Client: The target is a DUF3006 domain-containing protein from Planococcaceae.

Target sequence: MYAAYFERLTDNNQALLLVEELQKQFHVDTSALPVGSKVGMWFSVGVEDDQLVSILLDEDKTQTMKQEIDDRMQRLQSKKTSRFKRN

Starting minibinder sequence: PLSVYEKLLEISPFLRGRDLLIIFERFFDLLEENGLDDIYEKYEDDFFEIIDKAKNNEFDEDSEKLLDKVAEDEIVYEKFFEAFIEAKEEFLQ

Predicted complex (target, then binder):
């Protein structure tokens, strides 16, 4: 099973899933995604013969990555001149 | 010539908006470590405009142009690419 990221919807209403571990991208019909899937979510995917054979929403990884982004933004925001240059 | 963002994609084709945040964290650390506060202060608003677009997956042609604009400063360009090379080891984590 590989981690896949839902990067964007294409013009043909297909989901672009990125599997960085394989250095591959997959276009799938949105009907093949679990109910509730949205851009920016993570999935656990099975791959056989260069095709996706299973696509499961990974809610834990989705939340973990969202928390990481929030933590990084907090650290970046802490360096703003107007907030922190008083020291 | 390629934009700064296009150059990043040649090396890291699966770069996400989250990865740009990793680059900027390292970049700000490099500016601090090298005593380049004047560079940070000069472009701070532009840096955060780019960061906010990257965080929201809204990085677009205007964001690319803004990144190119700040990178006309050779110190910004050098330190940003140095940060990228160091940060890319984190992209898969």
């Amino acid at each position: 099973m590989y981690a896949a990221y839902f990067e964007r919807l294409t013009d043909n209403n297909q989901a672009l899933l990125l599997v960085e571990e394989l250095q591959k991208q997959f276009h799938v019909d949105t009907s093949a995604l679990p109910v509730g899937s949205k851009v920016g979510m993570w999935f656990s995917v099975g791959v056989e013969d260069d095709q996706l054979v299973s696509i499961l929403l990974d809610e834990d990884k989705t939340q973990t990555m969202k928390q990481e982004i929030d933590d990084r933004m907090q650290r970046l925001q802490s360096k703003k001149t107007s907030r922190f240059k008083r020291n | 010539p390629l934009s700064v963002y296009e150059k990043l994609l040649e090396i890291s084709p699966f770069l996400r908006g989250r990865d740009l945040l990793i680059i900027f964290e390292r970049f700000f650390d490099l500016l601090e470590e090298n005593g380049l506060d004047d560079i940070y202060e000069k472009y701070e608003d532009d840096f955060f405009e780019i960061i906010d677009k990257a965080k929201n997956n809204e990085f677009d042609e205007d964001s690319e142009k803004l990144l190119d604009k700040v990178a006309e400063d050779e110190i910004v360009y050098e330190k940003f690419f140095e940060a990228f090379i160091e940060a890319k080891e984190e992209f898969l984590q």

Consultant: Every structure here, and the effect of every edit, is a computed prediction rather than a measurement.

Client: The binder's F28, in helix 2, rests against the target's L76 and K79. What is the net effect of F28I on binding?

Consultant: A predicted net loss, so the starting design remains the parent sequence. I28 still reaches K79, but both it and the binder's E25 lose contact with L76. The shorter, branched side chain probably cannot cover as much of the target helix as the ring does.

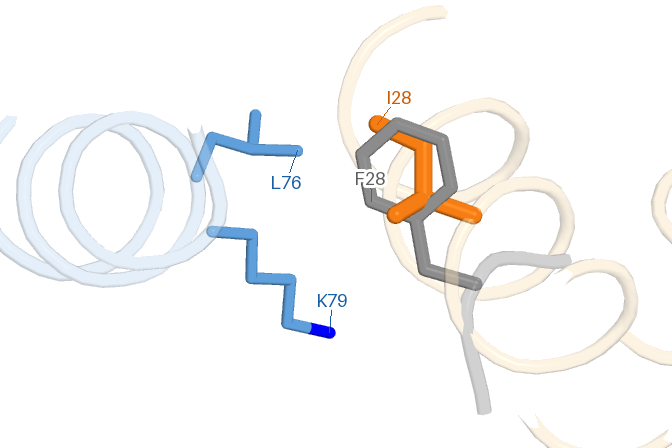
F28I beside target L76 and K79, with the old side chain gray, the new one orange and target residues blue. Only one of the repeated predictions is pictured each time, with dashes for its possible hydrogen bonds; the text goes by what most predictions agree on, which may be fewer bonds.

Client: In binder helix 3, Y40 hydrogen-bonds to the backbone of target K79. Is Y40F an improvement?

Consultant: No, predicted binding is neither better nor worse, and Y40 stays. Removing the hydroxyl removes the hydrogen bond, but the ring settles against target K79 and F84, which may compensate.

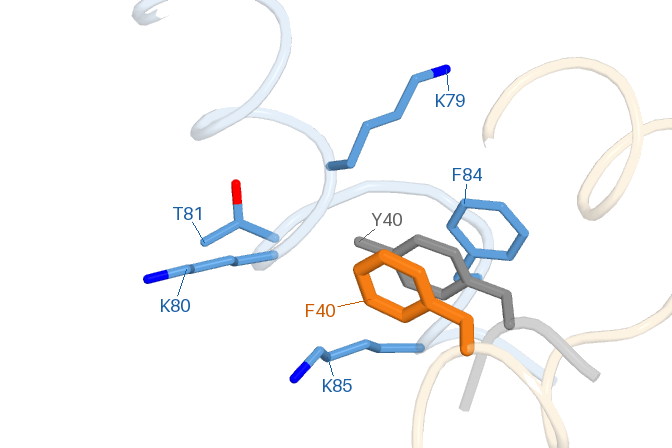
Y40F with target K79, K80, T81, F84 and K85.

Client: D29, in binder helix 2, forms a salt bridge with target K79. How would a D29G variant fare?

Consultant: Likely on par with the parent sequence, which is kept. Glycine makes no lasting contact with the target. The bridge seems dispensable, perhaps because the binder's E32 also pairs with K79.

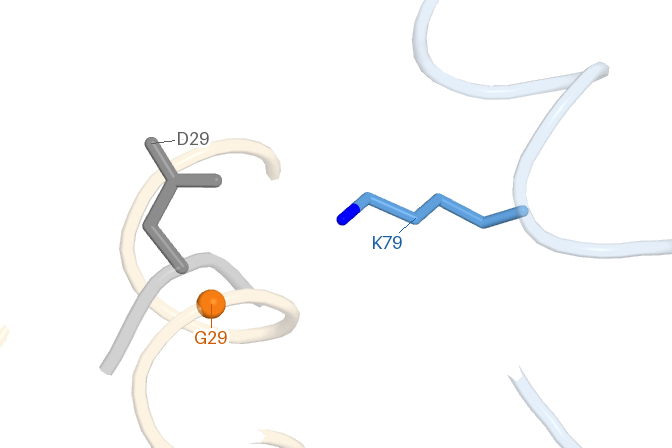
D29G with target K79.

Client: The binder's loop residue N57 hydrogen-bonds to Y5 on a target strand. Does N57Y enhance affinity?

Consultant: No, predicted affinity is diminished, and the edit is dropped. The tyrosine lies against target Y5, V39 and G40, but the hydrogen bond is gone, and binder L21 loses target M73 and L76. In this parent sequence, fitting the ring may come at the expense of packing along the target helix.

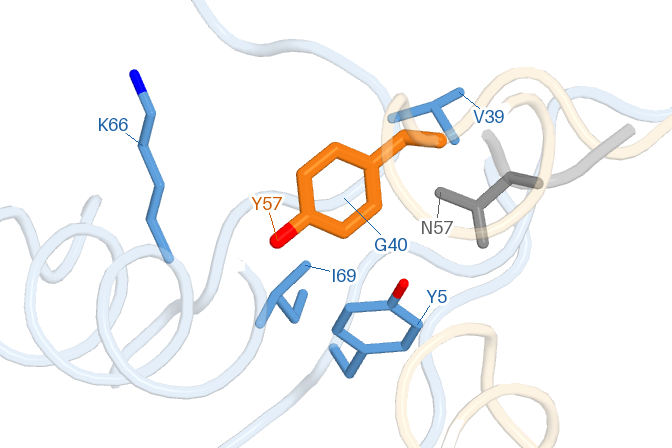
N57Y with target Y5, V39, G40, K66 and I69.

Client: E25, in binder helix 2, lies against target R72 and L76 and forms salt bridges with R72 and R75. Does E25P improve or worsen binding?

Consultant: It is predicted to worsen it greatly and is not kept. The binder can no longer be placed reliably on the target. Proline removes the charge and lacks the backbone NH that a helix needs, and either could be responsible.

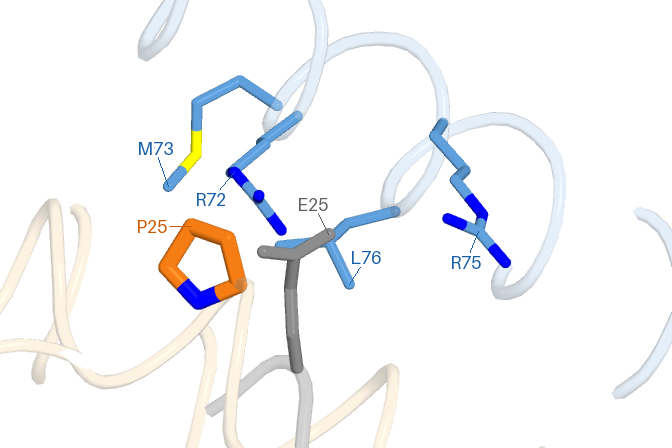
E25P with target R72, M73, R75 and L76.

Client: Back at binder N57, with its hydrogen bond to target Y5, what is the net effect of N57G?

Consultant: A net loss in modelled binding, so N57 stays. Glycine holds no target contact, and binder E25 stops packing against target R72 and L76. New links from binder Y40 to the target's K80 backbone, and from binder E41 to target R86, apparently fall short of compensating. The missing hydrogen bond or a looser loop may be the cause.

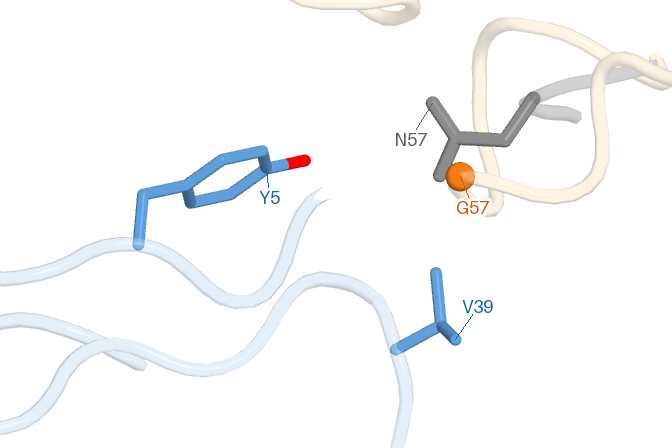
N57G with target Y5 and V39.

Client: F24, in binder helix 2, only grazes target L76. Does F24L represent an improvement?

Consultant: No, a large predicted regression, and it is discarded. No dependable binding arrangement emerges. So faint a contact does not explain this; the ring may instead support the binder's own helices.

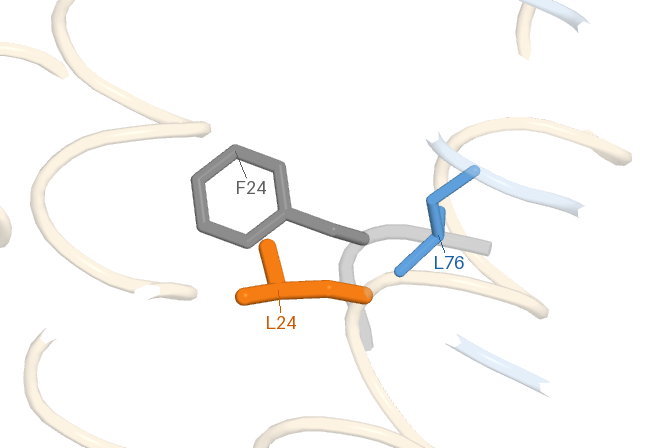
F24L with target L76.

Client: D52, in binder helix 3, just brushes target M73 and Q77. Were the binder to carry D52G, how would it fare?

Consultant: Likely level with the parent sequence, which stands. Glycine has no stable target contact, and the aspartate probably contributes little to begin with.

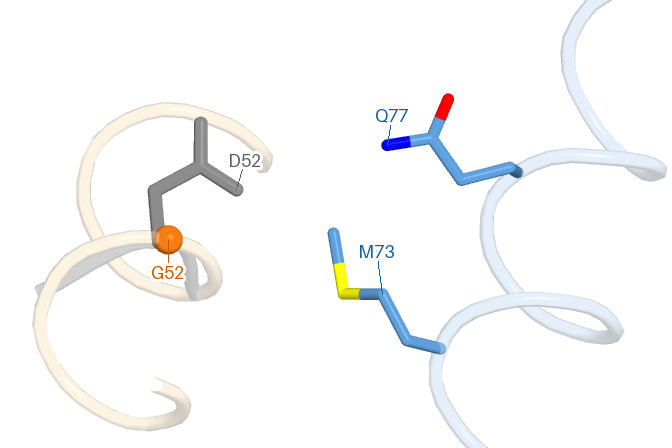
D52G with target M73 and Q77.

Client: The binder's loop residue F14 nestles among target L18, E20, Q23 and K24. Does F14D show enhanced affinity?

Consultant: No, computed affinity is sharply diminished, so F14 stays. The variant has no trustworthy placement on the target. A small, charged aspartate probably cannot replace the ring's nonpolar packing, and target E20 may repel it.

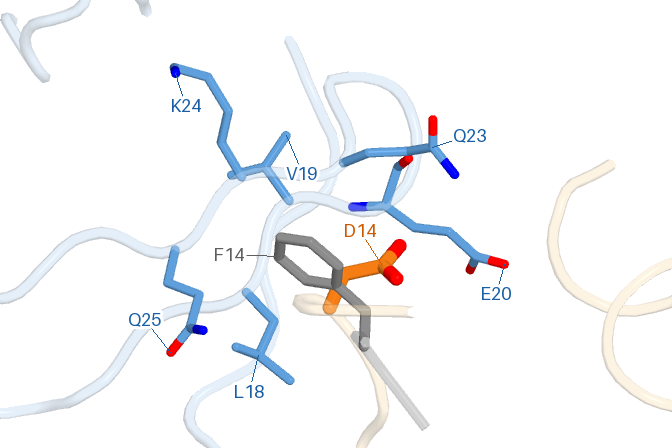
F14D with target L18, V19, E20, Q23, K24 and Q25.

Client: E89, in binder helix 5, has no consistent contact with the target. Can you tell me whether E89K improves or worsens binding?

Consultant: Neither; it looks neutral in the prediction and is not adopted. Lysine finds no partner either, so the position seems too far from the target for its charge to matter.

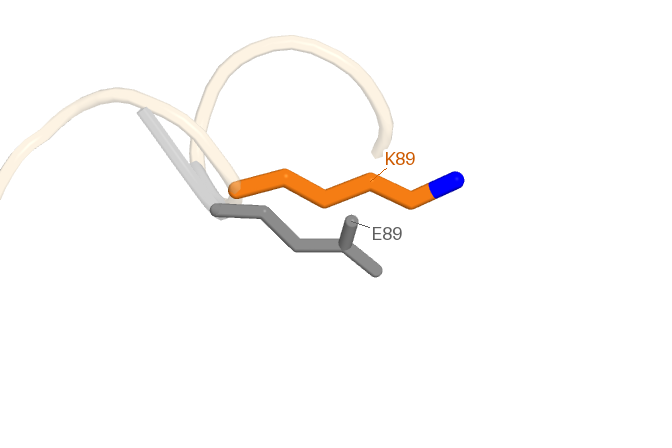
E89K, with no target residue near enough to be drawn.

Client: Binder E25 pairs with target R72 and R75 and touches L76. What is the net effect of E25W?

Consultant: A large predicted loss, so E25 remains. Tryptophan only skims L76, and the binder shifts. Its Y5 and G17 now hydrogen-bond to target E7, and its E32 meets target R83, while its R18 loses a salt bridge to target E68 and its Y40 releases the target's K79 backbone. Since proline and tryptophan both fare badly, the likely common cause is losing the acid that pairs with the arginines.

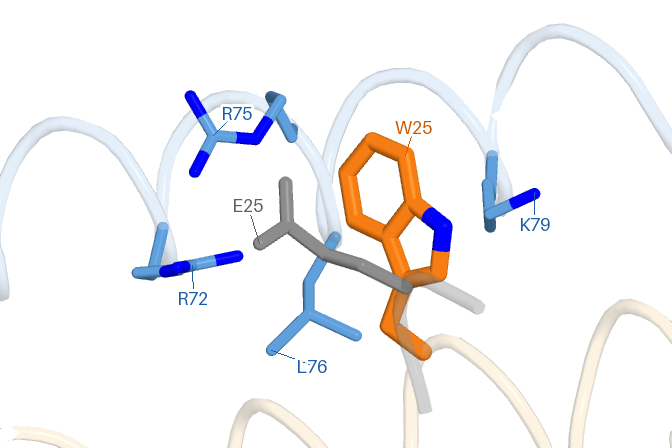
E25W with target R72, R75, L76 and K79.

Client: E32, in binder helix 2, makes a salt bridge with target K79. Is E32Y an improvement?

Consultant: No, modelled binding is about the same, and the parent sequence is unchanged. Y32 lies against target F84 and R86, with a backbone hydrogen bond to R86, and binder D37 also meets F84. These gains may simply offset the lost bridge.

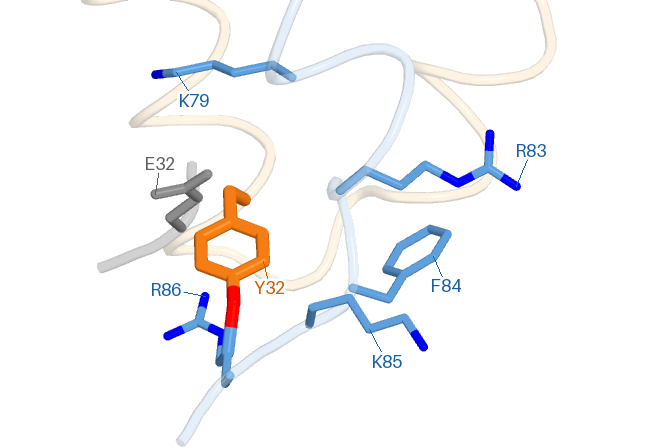
E32Y with target K79, R83, F84, K85 and R86.

Client: E90, in binder helix 5, forms a salt bridge with target R72. How would the binder fare with E90Q?

Consultant: Likely on par with the parent sequence, so E90 stays. Neutral glutamine keeps only a glancing contact with R72. That bridge appears secondary, perhaps because binder E25 already pairs with the same arginine.

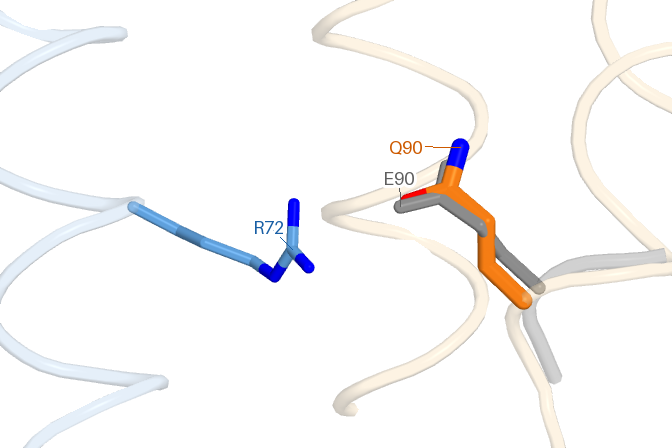
E90Q with target R72.

Client: K55, in binder helix 3, leans on target I69 and M73. Does K55Y enhance affinity?

Consultant: Yes, predicted affinity is greatly enhanced, and this variant becomes the parent sequence. Y55 keeps both contacts and adds a hydrogen bond to target D70. Tyrosine probably suits the site because its ring covers the nonpolar patch while its hydroxyl reaches the neighbouring acid. Elsewhere, the binder's G17 backbone bonds to target E7 and its N57 meets target V39. Its R18 gives up target M65 and E68 but also escapes the like charge of target R72.

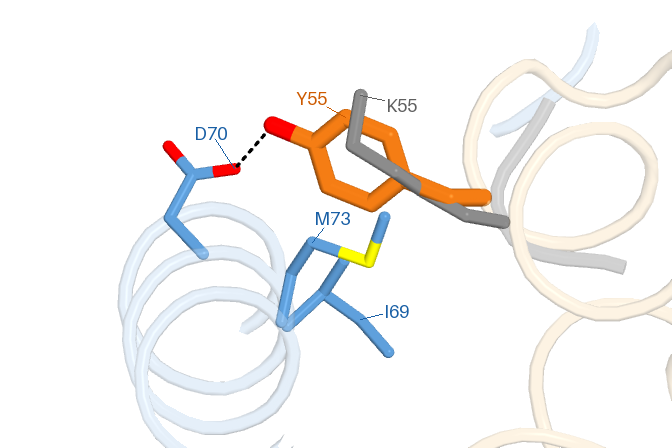
K55Y with target I69, D70 and M73.

Client: In this new parent sequence, the binder's loop residue L92 hardly reaches target E20. Does L92R improve or worsen binding?

Consultant: Neither; the prediction is neutral, and L92 stays. Arginine is just as marginal against E20. Opposite charges probably offer little when the end of the chain does not hold them together.

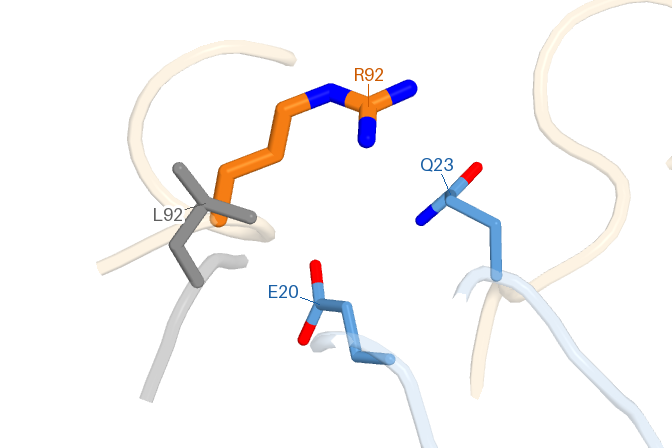
L92R with target E20 and Q23.

Client: I51, in binder helix 3, sits against target M73 and L76. What is the net effect of I51L?

Consultant: No net effect is predicted, so it is not carried forward. Leucine keeps L76 but loses M73. Binder E25 gains contact with L76, while binder Y40 and E44 lose hydrogen bonds to the target backbone at K79 and T81. A similarly sized nonpolar side chain seems adequate here.

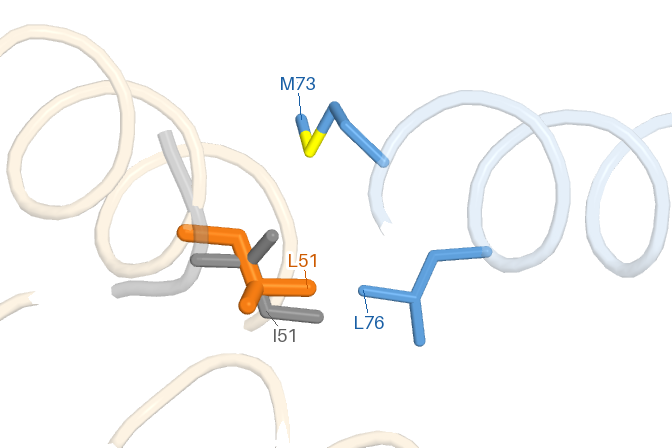
I51L with target M73 and L76.

Client: The binder's N57 now rests on target V39, without its earlier hydrogen bond to target Y5. Does N57F represent an improvement?

Consultant: Yes, a predicted improvement, and it joins K55Y in the parent sequence. F57 covers target V39 and G40, although binder L21 and E90 lose their contacts with target R72. With no hydrogen bond left to sacrifice, a ring may simply add packing. The similar N57Y fares worse, but it differs in both its hydroxyl and its parent sequence, so those explanations cannot be separated.

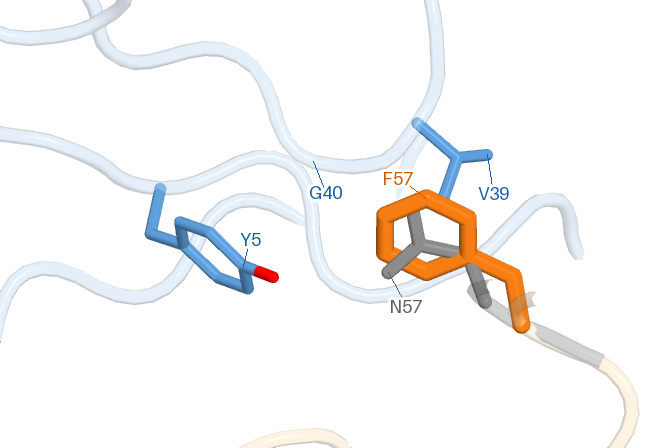
N57F with target Y5, V39 and G40.

Client: Binder F14 now touches target L18, E20, Q23, K24 and Q25. Were the binder to carry F14L, how would it fare?

Consultant: Likely on par with the parent sequence, which keeps F14. Leucine retains only Q23 and Q25. Set beside F14D, this suggests that nonpolar character matters more here than the ring's full reach.

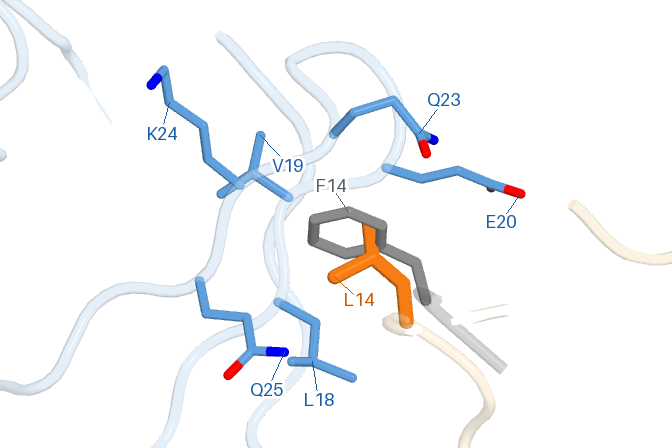
F14L with target L18, V19, E20, Q23, K24 and Q25.

Client: Which design is the best overall?

Consultant: The one carrying K55Y and N57F. It is predicted to bind far better than the starting design, and its interface is modelled with confidence.

Final sequence: PLSVYEKLLEISPFLRGRDLLIIFERFFDLLEENGLDDIYEKYEDDFFEIIDKAYNFEFDEDSEKLLDKVAEDEIVYEKFFEAFIEAKEEFLQ

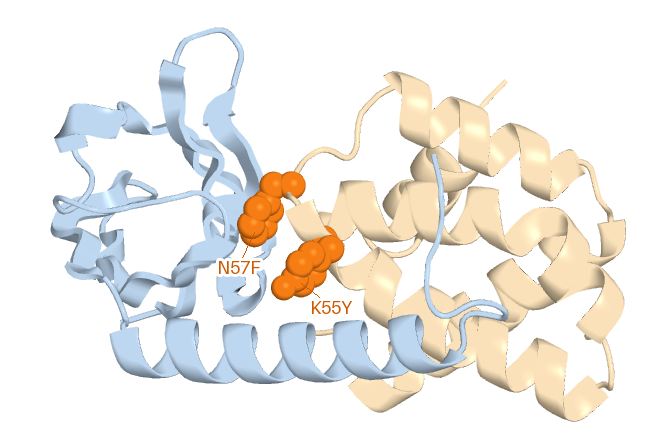
The final complex, with the target pale blue, the binder pale orange and the side chains changed by K55Y and N57F as orange spheres.

Client: What does this target want from a binder?

Consultant: The predictions favor nonpolar cover along the target helix at I69, M73 and L76, supplied by binder L21, F28, F48, I51 and Y55, with polar partners alongside. Binder position 25 calls for an acid facing target R72 and R75, and position 55 for a tyrosine that both packs and hydrogen-bonds to target D70. At binder position 28, phenylalanine is preferred to isoleucine.

In the binder's loops, they favor a hydrophobic residue at 14, against the target strands, and, with Y55 present, phenylalanine at 57, against target V39 and G40.

They argue against aspartate at binder position 14, proline or tryptophan at 25, and glycine or tyrosine at 57, at least alongside K55. They also disfavor shrinking binder F24 to leucine, however little target it touches. The salt bridges from binder D29, E32 and E90 each appear dispensable on their own, and a positive charge at 89 or 92 brings no predicted gain.